# Editing a minibinder against flagellar protein FliS

The target was FliS from Chloroflexota, a member of a family of chaperones for flagellin export. Its site was a broad, mostly helical surface that mixed hydrophobic side chains with polar and acidic ones.

Target sequence: MSNLLATQTYRANQVNGASPLDLLLMTYDAALIGCGQNNLSRTINALNLLRDSLDFSYDQEIALGFFRLYQYCADLARKGEFDEVATILRELRDAWAQVKEQYNPAQSLNNIAPSASPQQTPILAQLITAV

Starting binder, 72 residues: MIKEIIKIFIELFVEFLSEGGDPEEFAEYMDETVKEKFGDDPVSKRVKNLFIVMYQQEFSIEEKFEELLEEE

All structures and outcomes here were computed predictions, not measurements. Each round edited the baseline, the best design so far, and edits were carried forward only if they improved on it.

## Round 1: Asparagine in place of Gln57, leucine of Phe59, aspartate of Phe65

Against the baseline, this trio likely lost on binding. In binder helix 3, Gln57 had hydrogen-bonded to the target's Ser53 and Leu50 backbone, while neither phenylalanine made steady contact. Shorter asparagine may have fallen out of reach, but the variant could not be placed reliably.

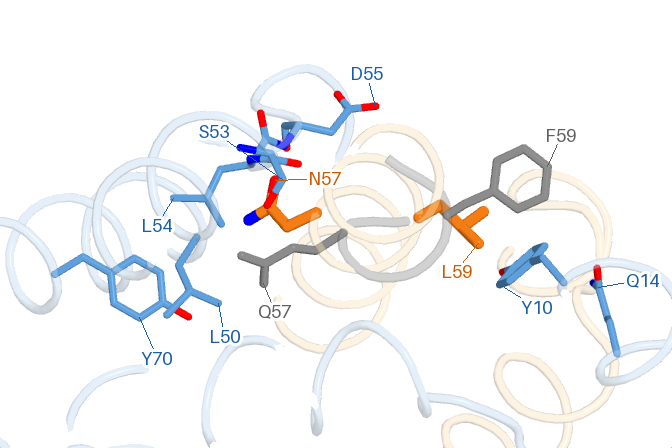
Asparagine and leucine (orange) in place of Gln57 and Phe59 (gray), overlaid on the earlier pose near target Leu50 and Ser53 (blue). These views use one predicted model apiece and draw its polar contacts as dashes; the discussion ignores those that don't recur across predictions.

## Round 2: Methionine in place of Phe13, tyrosine of Lys48

This pair was predicted to hurt binding. Phe13, in helix 1, had rested against target Leu21 and Val99, whereas Lys48 only grazed target Tyr58. Losing the aromatic ring at position 13 was a plausible cause, though no dependable complex emerged.

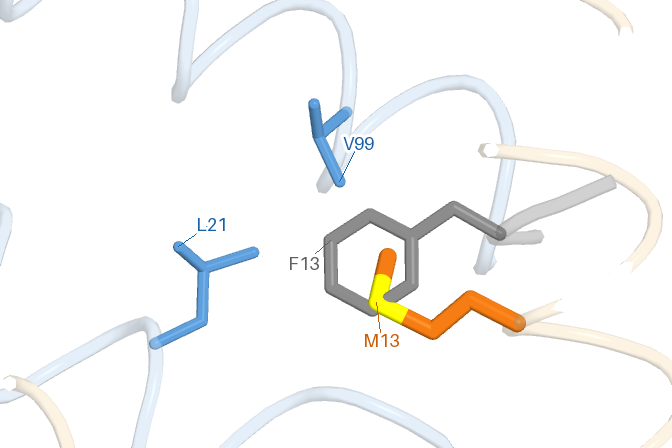
Methionine in place of Phe13, beside target Leu21 and Val99.

## Round 3: Leucine in place of Val14, tyrosine of Glu62

These edits were likely neutral for binding. Leucine met target Tyr103, as valine had. The new tyrosine kept target Leu23 and added hydrogen bonds to target Thr9, Tyr10 and Asn13, while binder Glu58 lost a hydrogen bond. The extra contacts brought no evident benefit.

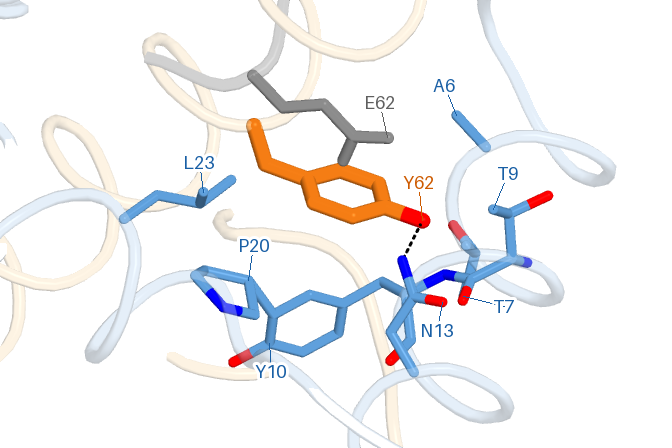
Tyrosine in place of Glu62, with target Thr9, Tyr10, Asn13 and Leu23.

## Round 4: Arginine in place of Lys48, leucine of Gln57

This variant's predicted affinity was maintained. Leucine gave up glutamine's hydrogen bonds but lay against target Leu24, Ser53 and Leu54, so hydrophobic packing may have compensated. Position 48 stayed marginal, and binder Arg46 gained a salt bridge to target Asp59.

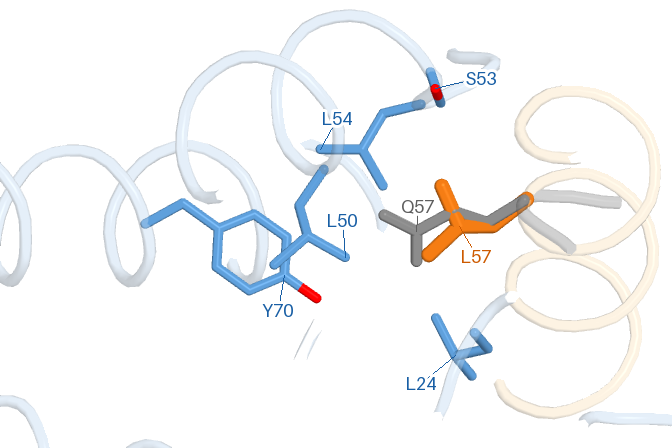
Leucine in place of Gln57, among target Leu24, Ser53 and Leu54.

## Round 5: Tyrosine in place of Ile10, leucine of Gly21, methionine of Arg46

Against the baseline, these edits likely lost on binding. Ile10 had touched target Val99 and Gln102, Arg46 had hydrogen-bonded to the backbone of target Ile128, and loop residue Gly21 had no steady partner. Methionine's side chain could not supply that bond, but without a trustworthy pose the cause stayed open.

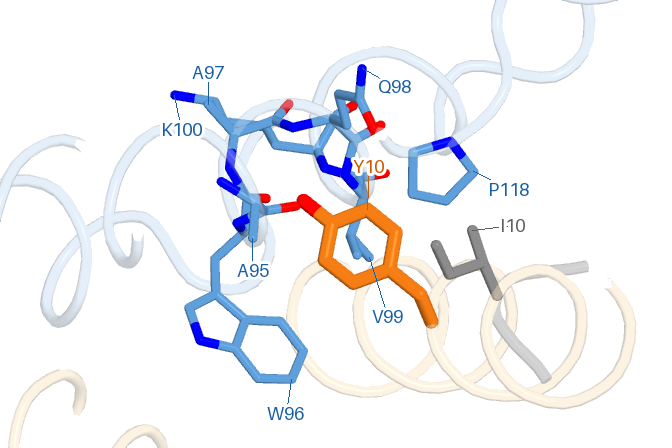
Tyrosine in place of Ile10, overlaid on the earlier pose near target Trp96 and Val99.

## Round 6: Proline in place of Val43, lysine of Arg46, glutamate of Gln56

This set was expected to hurt binding, and its placement was uncertain. Lysine kept the charge near target Ile128 but lacked arginine's reach. Glutamate might have repelled target Asp55, Gln56's former partner, and proline might have disturbed helix 3.

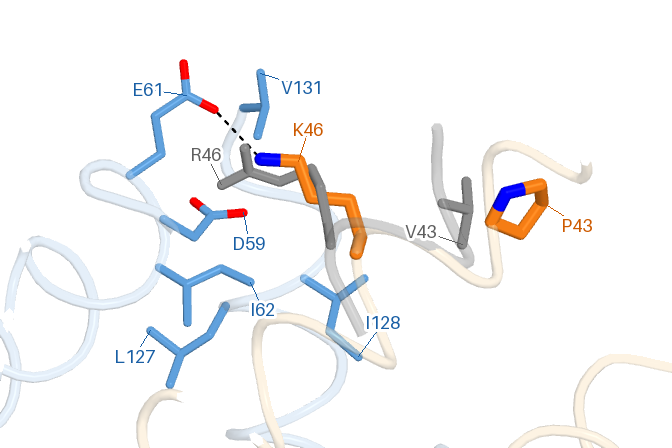
Lysine and proline in place of Arg46 and Val43, with target Asp59 and Ile128.

## Round 7: Histidine in place of Arg46, leucine of Glu70

The pair was likely detrimental to binding, and gave no convincing complex. Since Glu70 had no steady target contact, suspicion fell on histidine, perhaps too short to reproduce arginine's bond to target Ile128.

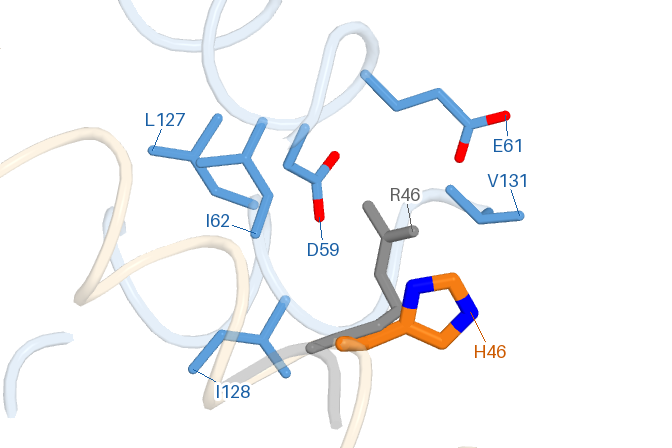
Histidine in place of Arg46, overlaid on the earlier pose near target Ile128 and Val131.

## Round 8: Glutamate in place of Arg46, isoleucine of Met54, lysine of Glu58

Predicted affinity decreased, and the new contacts could not be read reliably. Met54 had leaned on target Leu24 and Trp96, and Glu58 on target Leu21 and Leu24. Either charge reversal, or the stiffer, branched isoleucine, could have been responsible.

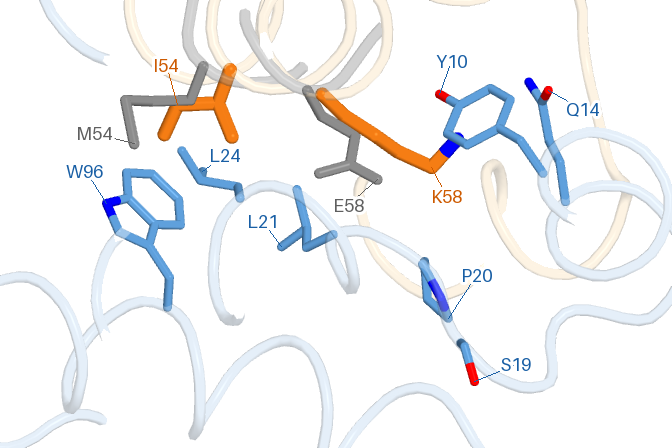
Isoleucine and lysine in place of Met54 and Glu58, overlaid on the earlier pose near target Leu21, Leu24 and Trp96.

## Round 9: Glutamate in place of Gln57, arginine of both Glu62 and Glu66

Against the baseline, this combination likely tied on binding. Glutamate exchanged glutamine's hydrogen bonds for one to target Tyr70, possibly an even trade. Binder Arg62 still touched target Leu23, and binder Arg66 found no steady partner.

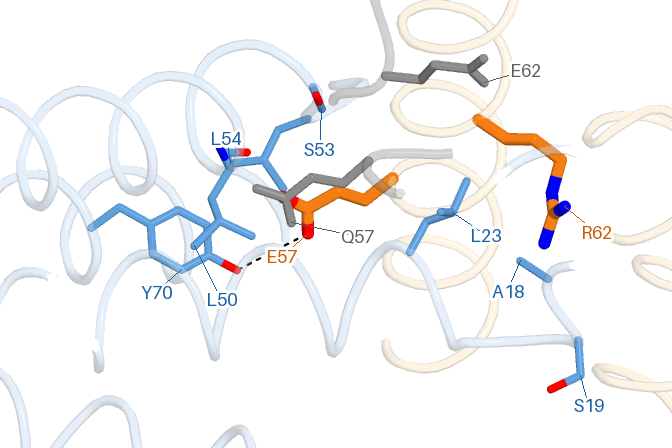
Glutamate and arginine in place of Gln57 and Glu62, with target Leu23, Ser53 and Tyr70.

## Round 10: Glutamate in place of Lys3, lysine of Ser60

These edits were predicted to help binding, and both entered the baseline. Position 3 newly reached target Thr121. Lysine kept serine's contact with target Ser53 and extended to target Asp55, where its positive charge plausibly suited the acidic loop. Neither edit was tested alone.

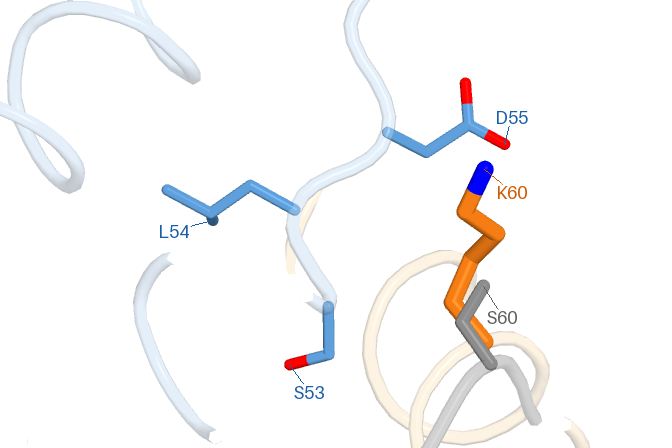
Lysine in place of Ser60, beside target Ser53 and Asp55.

## Round 11: Leucine in place of Val14, phenylalanine of Leu50, isoleucine of Glu58

The trio was likely beneficial for binding and was carried forward. Phenylalanine kept leucine's hydrophobic partners, target Ile62, Phe66, Trp96, Leu124 and Ile128, and added Leu127. Isoleucine removed a charge beside nonpolar target Pro20 and Leu24, while binder Leu14 stayed on target Val99 and Tyr103. Better hydrophobic fit was a reasonable explanation, but the pose also shifted, and no single edit could be credited.

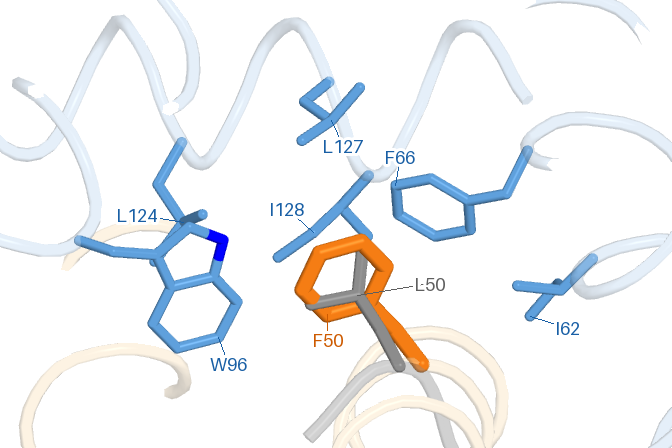
Phenylalanine in place of binder Leu50, among target Phe66, Trp96, Leu127 and Ile128.

## Round 12: Histidine in place of Gln57, asparagine of Glu72

Predicted affinity increased, making this variant the baseline. Histidine nestled against target Leu50, Ser53 and Leu54, replacing glutamine's hydrogen bonds with ones to the target's Ser53 backbone and Tyr70. Position 72 still lacked steady contact. Glutamate had also reached Tyr70 in a tied round, so the ring's combined packing and bonding may have mattered more than that one bond.

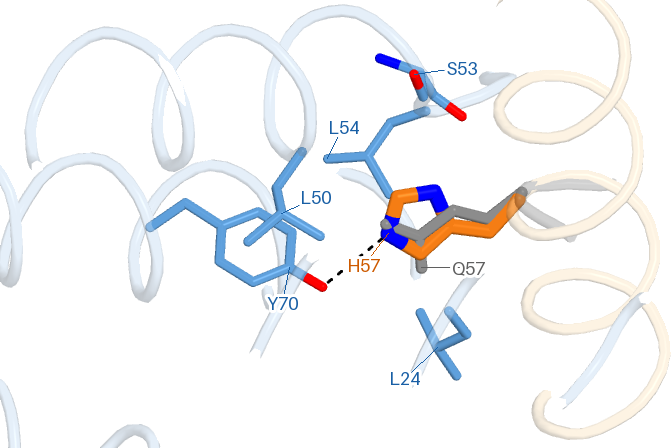
Histidine in place of Gln57, with target Leu50, Ser53, Leu54 and Tyr70.

## Round 13: Alanine in place of Ile2, histidine of Phe13, tyrosine of Arg46

Against the baseline, these edits likely lost heavily on binding. Tyrosine touched target Ile62 and Ile128 but lacked arginine's bonds to the backbone of target Ile128 and Val131. Histidine gave up Phe13's packing against target Trp96, while position 2 remained peripheral. Both losses may have contributed.

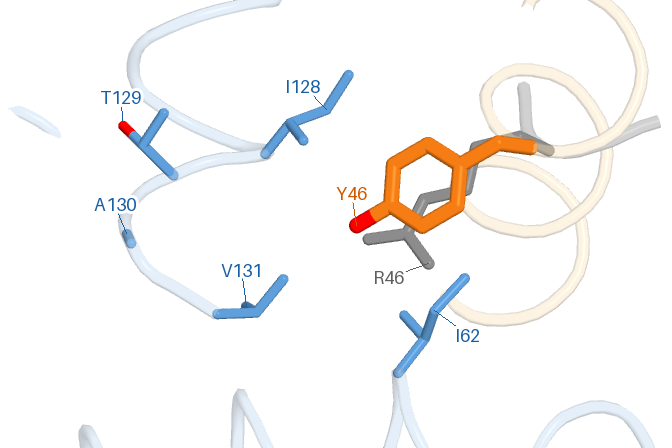
Tyrosine in place of Arg46, near target Ile62, Ile128 and Val131.

## Round 14: Serine in place of Ile10, aspartate of Glu15, lysine of Glu66

This set was predicted to help binding and was kept. Unlike Glu15, aspartate hydrogen-bonded to target Tyr103 and Ser108, whose hydroxyls suited a carboxylate. That may have outweighed lost packing, since Ile10 had covered target Val99 and Leu124 and serine merely brushed Val99. Position 66 still had no steady partner.

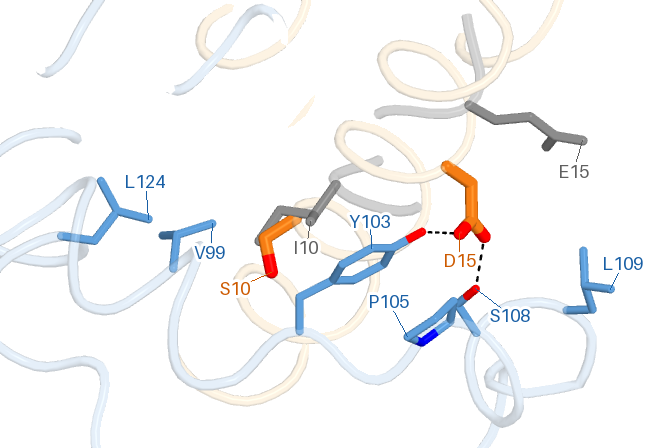
Serine and aspartate in place of Ile10 and Glu15, with target Val99, Tyr103 and Ser108.

## Round 15: Glutamate in place of Ile8, asparagine of Ser18, isoleucine of Glu70

These edits were likely neutral for binding. Position 8 let go of target Asn111 and Ile112, suggesting that this loop contact was dispensable. Asparagine only skimmed target Ser19, Pro20 and Tyr103, and binder position 70 remained unengaged.

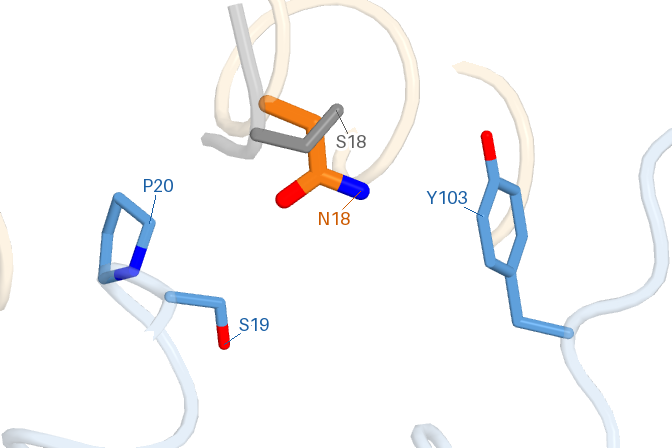
Asparagine in place of Ser18, near target Ser19, Pro20 and Tyr103.

## Round 16: Aspartate in place of Glu4, arginine of Ile52, tyrosine of Leu68

Predicted affinity decreased sharply. Arginine still met target Tyr58, but binder Ala27, Asp31 and Lys48 all lost their hold on it, perhaps disrupted by the long, charged newcomer. Position 4 also lost target Pro114. Binder Tyr68's new contacts with target Asn45, Ala46 and Leu49 did not compensate.

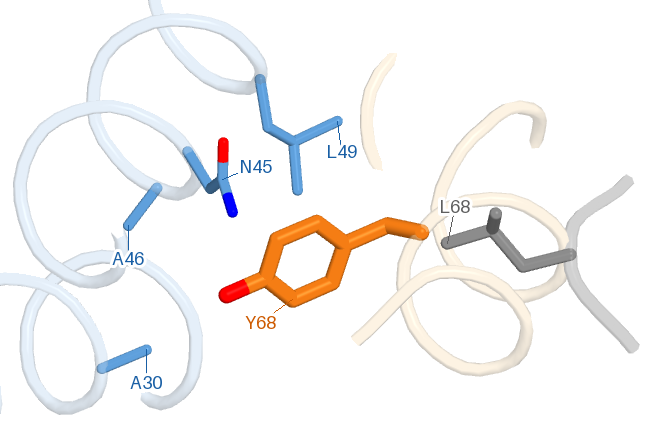
Tyrosine in place of Leu68, with the old binder overlaid on the new pose near target Asn45, Ala46 and Leu49.

## The resulting design

The best design came from round 14 and combined the edits of rounds 10, 11, 12 and 14. It was predicted to bind far better than the start, with a confidently modelled interface.

Final sequence: MIEEIIKIFSELFLDFLSEGGDPEEFAEYMDETVKEKFGDDPVSKRVKNFFIVMYQHIFKIEEKFKELLEEN

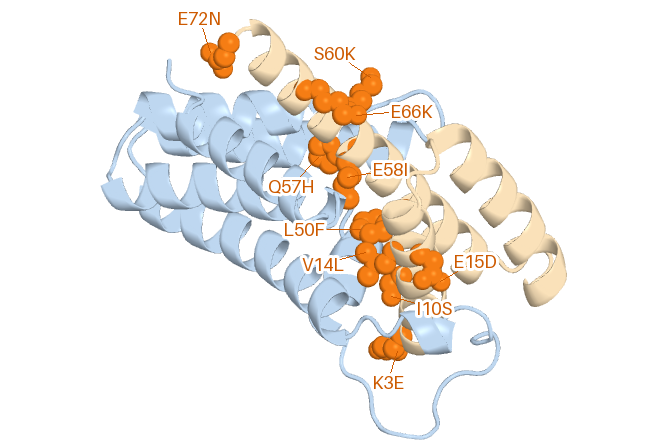
The final complex, with the target pale blue, the binder pale orange and changed side chains as orange spheres.

## What FliS wanted from a binder

The predictions favored a hydrophobic face on binder helix 3: aromatic Phe50 and flexible Met54 against target Phe66 and Trp96, with aliphatic Ile58 and Ile61 against target Leu24. Helix 1 contributed the nonpolar Phe13 and Leu14.

Around this core, they favored matched polar groups: arginine at 46 for the target's C-terminal backbone, histidine at 57 for target Ser53 and Tyr70, lysine at 60 near target Asp55, and aspartate at 15 for target Tyr103 and Ser108.

They argued against replacing binder Arg46 or Phe13, disturbing the cluster around target Tyr58, or counting on extra peripheral contacts. Because edits always came in groups, each single-position preference remained an inference.